The target was a Sel1 repeat family protein from Streptomyces.

Target sequence: MSVPATPDAALWRLVRAAYDDGHPISMQDAARAAELGYVQGMVVYGIGLGNVGRDAEAEGWLRRSITHGDPMGSVALGTLYLDRGDLDEAERVIRPVAESGNAGAKEALAEIRQRRAARR

Starting nanobody, numbered sequentially along the chain: QVQLVESGGGLVQPGGSLRLSCAASGSITSFNAMGWYRQAPGEQRESVASMTSDGRTNYADSVKGRFTISRDNAKNTVALQMNSLKPEDTAVYYCHAEGRDLGVGILYWGQGTQVTVSS

The two are predicted to dock like this:
């Protein structure tokens, strides 16, 4: 999905600031960025949706970001599954990204394995 | 799940006082900043007061000296003491909070509480 050139430059800057530097973005702006096809917007909005309990929508957006190759989408989706106790789905999503060297995914994978060992 | 729940709004006479409270519910244990915005009919939403986690405050010029923001970090609440209320303070007041998850920054809003100042 292509990124619009002009009317979204300000939105793009807000999305990158939130994604890269943790500067706050509104859920409304994150939604607009995701709907326009910004992959980083899909990740930001997906995280926000999960945080407010809209898990099915979060999963949908995060899966879309993953199809575009954003490893943070996999980390976020895996964390969503982990928070629900879906350890198998969490590991399935996280493992390939952890094995490719992503530090956040490695931390998530370690947490998944620790919780699995503690489960019984 | 993050939810912000406001309380304390209502009808008050000019010169009166109200205390708004906003509690964060869910699993988030800390926020970088919390505060209040307001929106009067036909107006744009404006910042009223905010407080960072380290206690730095910011107030709109129109409320300085009359409104005081405070936080209870142990309860994840923010309160706005509003004294010497004027009809111009009539608005829906929204709690907001800035949180981070996985390094990503997101702004959260409450549903709003109505404050009406009229004789």

All structures and binding outcomes here were predicted from computer models, and none was measured.

## Round 1: R100N, D101Q, Y108N

Together, R100N, D101Q and Y108N were predicted to be unfavorable for binding. All three lay in the binder's CDR3 loop. Asp101 and Tyr108 had both hydrogen-bonded to target Asn51, while resting against target Ile47 and Val52, respectively. Arg100 had only grazed the target. The variant could not be placed reliably, so its new contacts were unknown, and the starting sequence remained the working design.

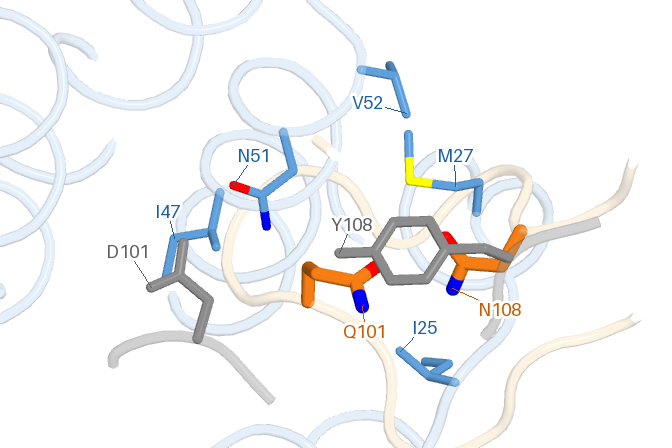
D101Q and Y108N overlaid on the earlier pose, with old side chains in gray, new ones in orange, and target residues including Ile47, Asn51 and Val52 in blue. Here and below, any dashes link polar atoms that lie close in one sampled model; the text goes by what most predictions agree on, which may be fewer bonds.

## Round 2: D101R, L102I, V104Q, G105A

Binding after D101R, L102I, V104Q and G105A was predicted to be worse than that of the working design. Binder Leu102 and Val104 had covered a nonpolar helical surface formed by target Val44, Ile47 and Ala76, and Gly105 had made backbone hydrogen bonds to target Ala18 and Ile25. No dependable pose emerged. Polar glutamine may have suited that surface poorly, as might the long arginine beside Ile47.

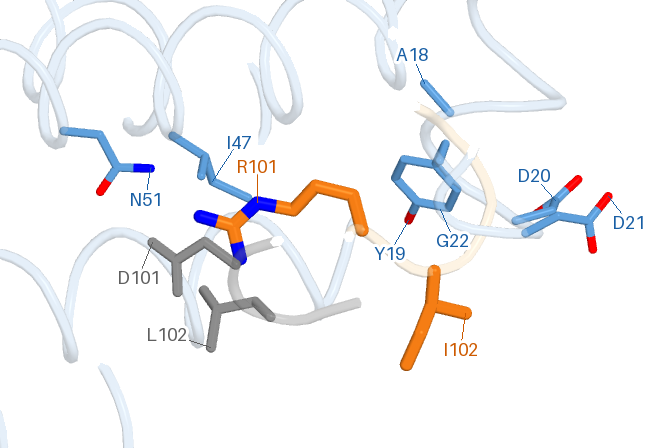
L102I and D101R overlaid on the earlier pose, near target Gly22, Ile47 and Asn51.

## Round 3: R100S, D101L, L102T, L107S

The variant with R100S, D101L, L102T and L107S was modelled as a worse binder, with an uncertain position on the target. Leucine at 101 could not reproduce the side-chain hydrogen bond to target Asn51, and threonine at 102 offered less surface to target Ile47 and Ala76. Either could have contributed. Binder Leu107 had bonded to target Ile25 through its backbone, which serine could in principle also do.

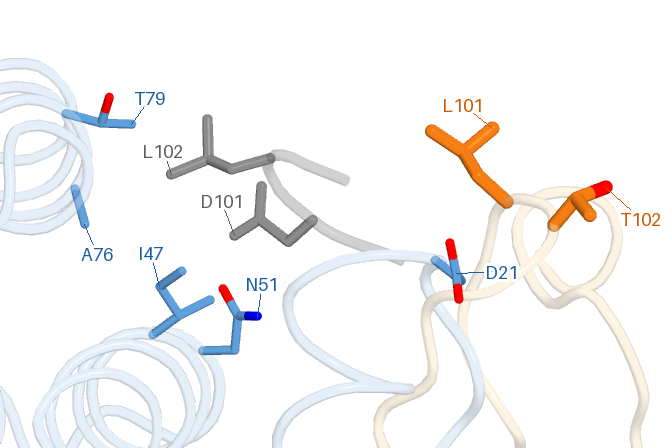
D101L and L102T overlaid on the earlier pose, beside target Ile47, Asn51, Ala76 and Thr79.

## Round 4: G99H

G99H made predicted binding much stronger. In CDR3, Gly99 had made no lasting contact, whereas His99 lay against target Asn51 and hydrogen-bonded to it. Filling this space with a polar ring probably helped, although the surroundings also shifted. The binder's Gln1 and Val2 let go, Ser27 in CDR1 reached target Val52, Arg100 bonded to the backbone of target Gly22, and Asp101 settled against Asn51. G99H entered the working design.

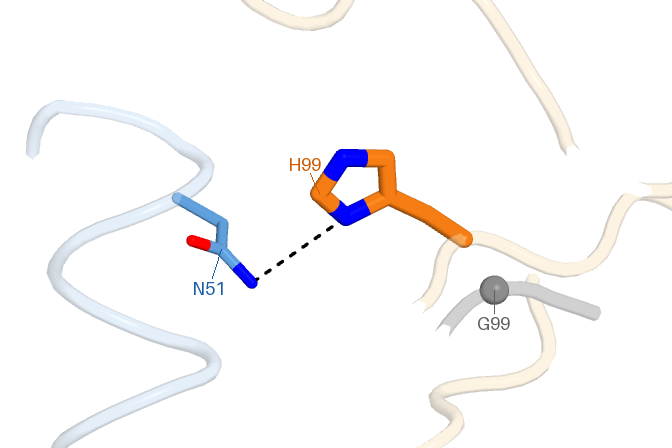
G99H beside target Asn51.

## Round 5: I106T

The computed effect of I106T on binding was a large reduction. Binder Ile106, in CDR3, had rested on target Met27 and Gly48, and with threonine there was no convincing pose. Threonine is branched like isoleucine, but smaller and partly polar. Since it was the only change, the result suggested that this site needed a substantial hydrophobic side chain.

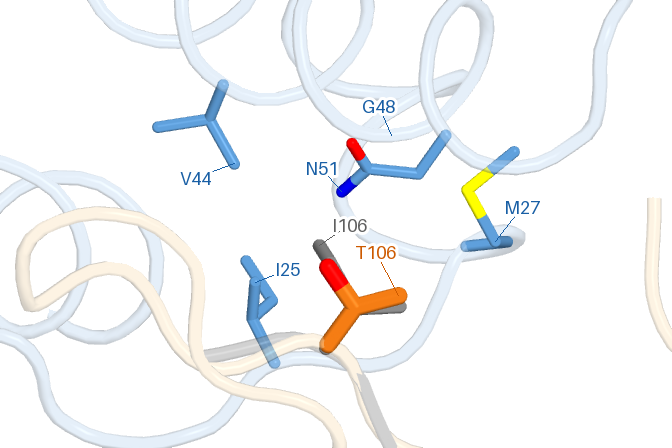
I106T overlaid on the earlier pose, among target Ile25, Met27, Val44 and Gly48.

## Round 6: H99S, G103T, Y108W

For H99S, G103T and Y108W, the expected effect on affinity was strongly detrimental. Serine removed the ring that had met target Asn51, and tryptophan enlarged the one lying on target Met27 and Val52. Binder Gly103 had scarcely reached target Ala18 and Gly22. Losing His99 was a plausible cause, but without a trustworthy pose or separate variants, the blame could not be assigned.

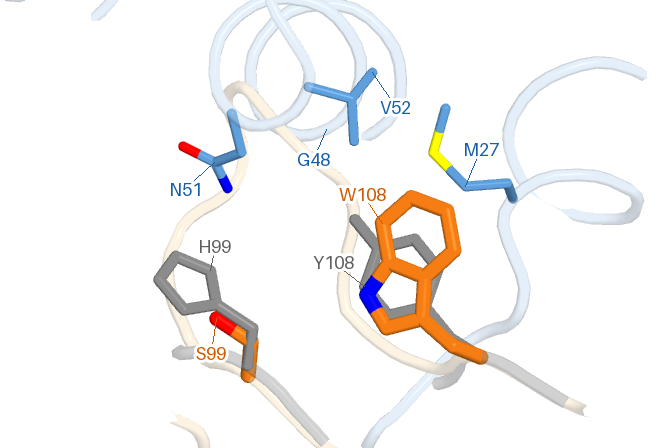
Y108W and H99S overlaid on the earlier pose, near target Met27, Asn51 and Val52.

## Round 7: H99Y, G105N, I106F, L107G

The combination of H99Y, G105N, I106F and L107G had essentially no predicted effect on binding. Binder Phe106 spread beyond target Met27 and Gly48 to Ile25, Val44 and Ile47. Asn105 added contact with target Pro24 and a hydrogen bond to the Gly22 backbone, and positions 105 and 107 kept their backbone bonds to Ile25. However, Tyr99 touched target Asn51 without bonding to it, and Val104 lost Ile47. Gains and losses may have cancelled, and the working design was retained.

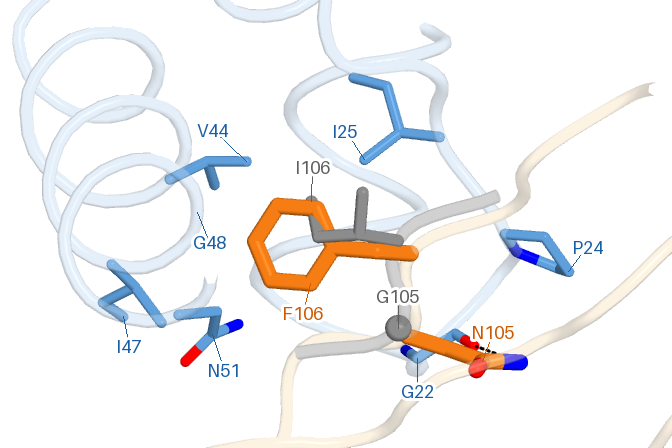
I106F and G105N, with target Gly22, Pro24, Ile25, Val44 and Ile47.

## Round 8: S27G, E98T, L102A

After S27G, E98T and L102A, modelled binding was far worse than that of the working design. Binder Ser27 had hydrogen-bonded to the backbone of target Asn51 and Val52, Glu98 had leaned on target Pro24, and Leu102 had covered target Ile47, Met72 and Ala76. Each change shortened or removed a contacting side chain, which probably explained why no stable placement was found.

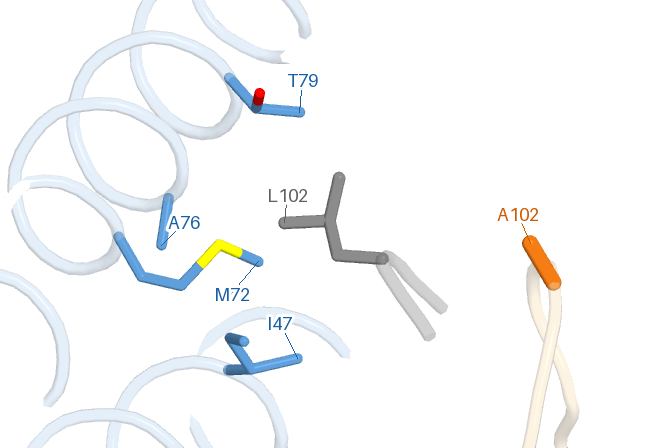
L102A overlaid on the earlier pose, facing target Ile47, Met72, Ala76 and Thr79.

## Round 9: V104I, I106F, L107A

The variant carrying V104I, I106F and L107A was predicted to be a better binder. Phe106 again extended across target Ile25, Met27, Val44, Ile47 and Gly48. A flat ring suits such a surface, where glycine leaves room to approach the helix. Binder Ile104 kept target Val44 but gave up Ile47, and Ala107 preserved the backbone bond to Ile25. The ring was a likely contributor, though it was never tested alone. All three changes were carried forward.

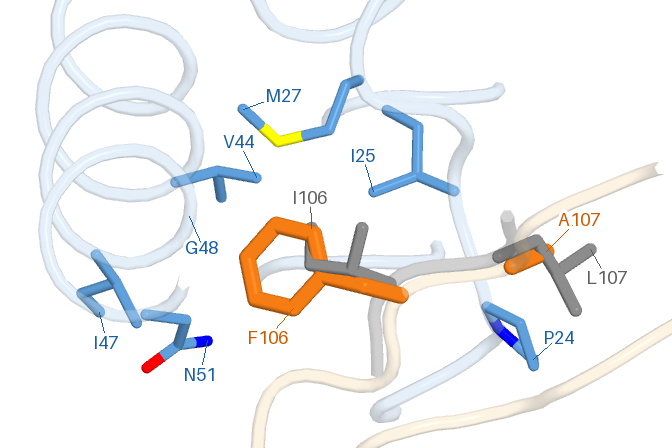
I106F and L107A, with target Pro24, Ile25, Met27, Val44, Ile47 and Gly48.

## Round 10: D101N, G105D, A107G

D101N, G105D and A107G made computed binding weaker. Binder Asn101 exchanged packing against target Ile47 and Asn51 for a hydrogen bond to Asn51. Asp105 reached target Pro24 as Glu98 lost it, and both backbone bonds to target Ile25 survived. The contacts gave no clear explanation. A charge beside the proline, or extra loop flexibility from Gly107, might have been costly.

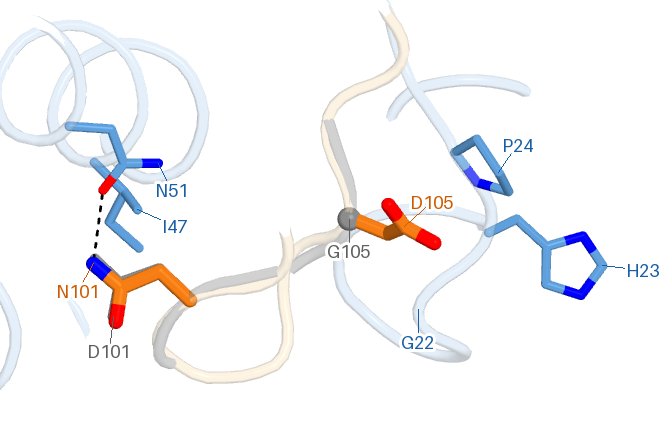
G105D and D101N, near target Pro24, Ile47 and Asn51.

## Round 11: S30T, R100I, D101S, G105N

Judged against the working design, S30T, R100I, D101S and G105N brought a predicted improvement. Binder Ser101 hydrogen-bonded to target Asn51 in place of the earlier packing, and Asn105 rested on target Pro24 while keeping its backbone bond to Ile25. Neither Ile100 nor Thr30, in CDR1, held a contact. The bond from Arg100 to target Gly22 disappeared, as did the contacts of Glu98 with Pro24 and Phe106 with Ile25.

The new contacts resembled those of round 10, so they could not explain the gain by themselves. Neutral asparagine at 105, or keeping Ala107, may have made the difference. All four changes joined the working design.

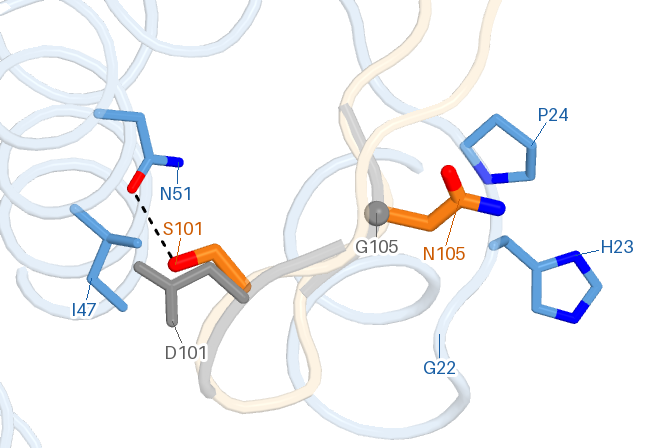
G105N and D101S, near target Pro24, Ile47 and Asn51.

## Round 12: L102E

No appreciable effect on affinity was expected from L102E. Binder Leu102 had touched target Ile47, Met72, Ala76 and Thr79, and glutamate kept all but Met72. Its methylene groups perhaps supplied enough packing while the charged tip stayed near water. Leucine was retained.

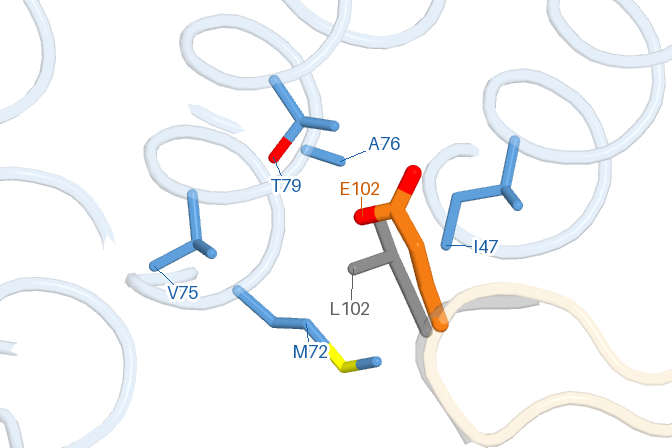
L102E against target Ile47, Met72, Ala76 and Thr79.

## Round 13: S27T, S101G, Y108S

S27T, S101G and Y108S were predicted to be highly unfavorable. Binder Thr27 still bonded to the backbone of target Val52, but no longer to that of Asn51. Gly101 lost its hydrogen bond to Asn51 too, and Ser108 fell short of target Met27. New contacts from binder Ile28 to Asn51 and Phe106 to Ile25 apparently did not compensate for weakening these attachments together.

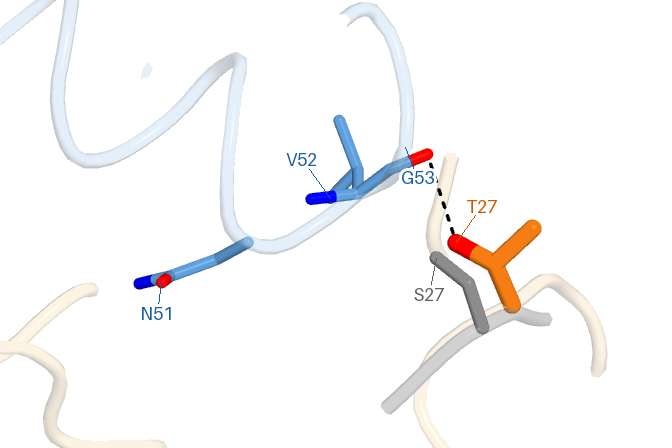
S27T beside target Asn51, Val52 and Gly53.

## Round 14: A33L

Predicted binding after A33L was on par with that of the working design. Neither alanine nor leucine at this CDR1 position made steady contact with the target, so the extra hydrophobic surface presumably had nothing to engage. Ala33 stayed.

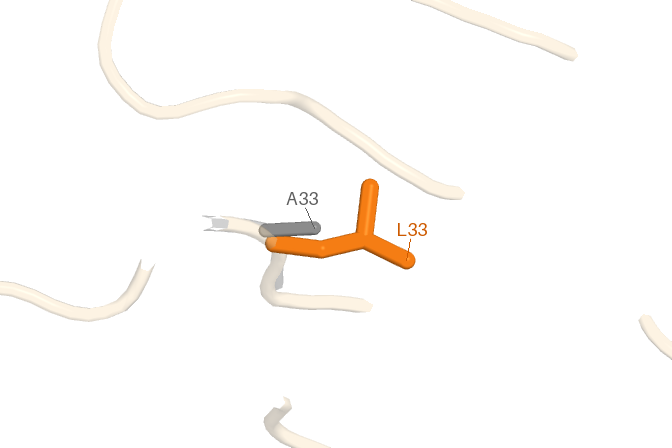
A33L, with no target residue close enough to be drawn.

## Round 15: H99R, I104F, F106I

With H99R, I104F and F106I, the nanobody was modelled as a worse binder. Arg99 still lay against target Asn51, Ile106 touched the same residues as phenylalanine had, and Phe104 reached beyond target Val44 to Tyr19, Ile47 and Met72. Binder Ala107 and Tyr108 gained hydrogen bonds, but Ser27 lost its hold on target Val52. Moving the ring from 106 to 104 may have shifted the binder unfavorably, despite the broader contact.

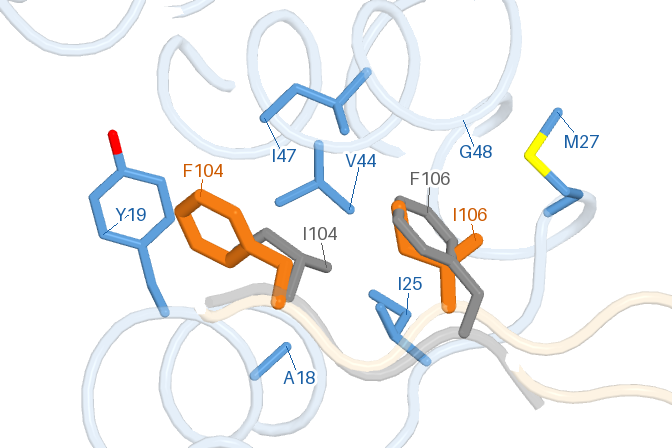
F106I and I104F, among target Tyr19, Met27, Val44, Ile47 and Gly48.

## Round 16: G103E

G103E left predicted binding about the same. Like glycine before it, glutamate at this CDR3 position only brushed target Ala18 and Gly22. The side chain probably faced solvent, where a charge would cost little. The working design kept Gly103.

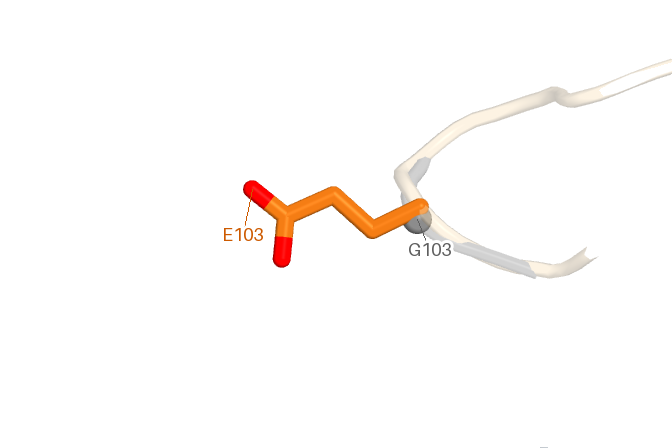
G103E, with no target residue near enough to be shown.

## Round 17: L102W, I104W, N105I

The modelled effect of L102W, I104W and N105I was a large reduction in binding. Binder Trp102 added target Val75 to its contacts. Trp104 spread onto target Tyr19, Val43 and Ile47 and bonded to the Tyr19 backbone, while Ile105 kept the contacts of asparagine. Binder Gln1 gained a backbone bond to target Val52, but Phe106 lost target Met27. Two bulky rings may have crowded the loop and disturbed the seating of Phe106.

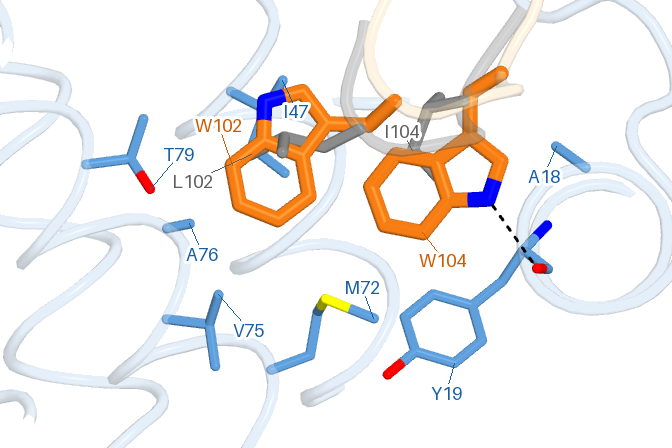
L102W and I104W, with target Tyr19, Ile47, Met72, Val75 and Ala76.

## Round 18: S101G, I104V, N105Q, Y108N

For S101G, I104V, N105Q and Y108N, the predicted effect on affinity was severely detrimental. Binder Gly101 bonded to target Asn51 through its backbone, Val104 touched target Ile47 instead of Val44, and Gln105 preserved the existing contacts. Asn108 replaced aromatic packing on target Met27 with a bond to its backbone. His99 gained contacts, but Ser27 lost target Val52. As in round 13, shrinking both 101 and 108 accompanied a large loss, suggesting that at least one of those side chains mattered.

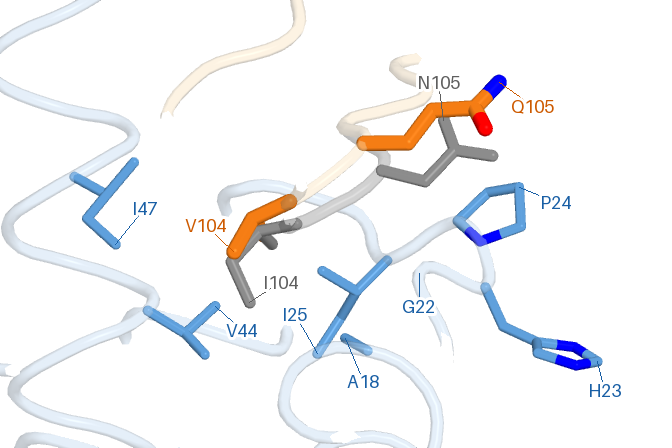
N105Q and I104V, near target Pro24, Ile25, Val44 and Ile47.

## Round 19: A107F

A107F was predicted to be unfavorable for binding. Binder Phe107 kept the backbone bond to target Ile25 and added contact with Pro24, while Gln1 gained a backbone bond to target Val52. These contacts did not explain the decline, although the ring may have strained the loop's fit. Ala107 was kept.

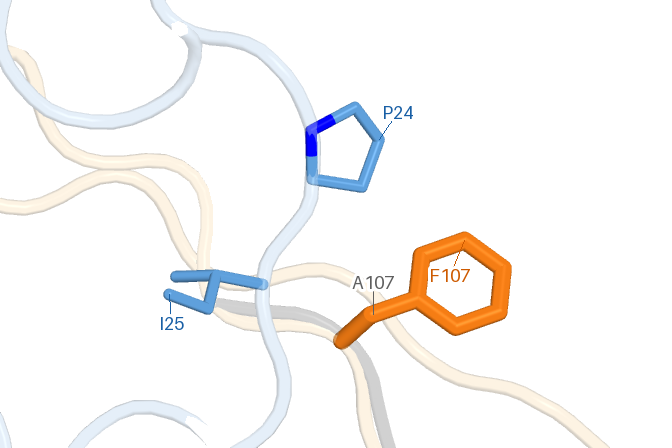
A107F beside target Pro24 and Ile25.

## What the predictions favored

The best design was that of round 11, predicted to bind far better than the start and modelled with a confident interface. It carried S30T, G99H, R100I, D101S, V104I, G105N, I106F and L107A.

Final sequence: QVQLVESGGGLVQPGGSLRLSCAASGSITTFNAMGWYRQAPGEQRESVASMTSDGRTNYADSVKGRFTISRDNAKNTVALQMNSLKPEDTAVYYCHAEHISLGINFAYWGQGTQVTVSS

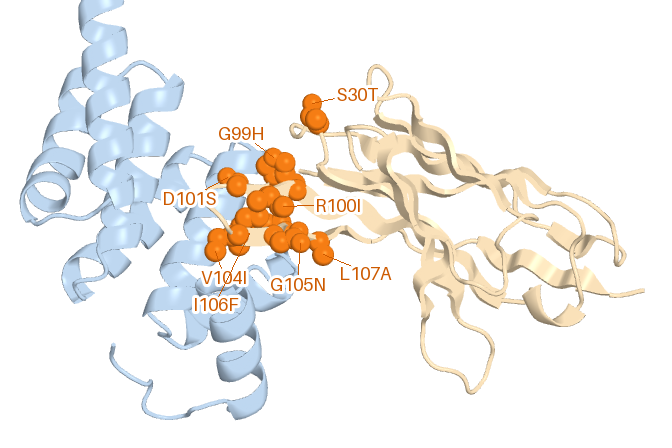
The final complex, with the target in pale blue, the binder in pale orange and the side chains that differ from the start as orange spheres.

The predictions favored a hydrophobic center supplied by CDR3. Binder Phe106 covered target Met27, Val44, Ile47 and Gly48, flanked by a medium-sized aliphatic residue at 104 and Tyr108 on Met27. Position 102 reached toward target Ala76 and Thr79 and accepted either leucine or glutamate.

Around target Asn51, they favored histidine at binder position 99, the only change to give a gain on its own, and small hydrogen-bonding side chains at 27 and 101. Along the target loop, binder positions 105 and 107 held Ile25 through their backbones, with asparagine and alanine in the best design. Positions 33 and 103 tolerated the changes tried but offered no gain.

The clearest things to avoid were a small polar residue at 106 and a bulky ring at 107. Large aromatics at 104 and replacements of Tyr108 also fared poorly, though always alongside other changes. Extra contacts often failed to improve predicted binding, particularly when Ser27 or Phe106 lost part of its hold.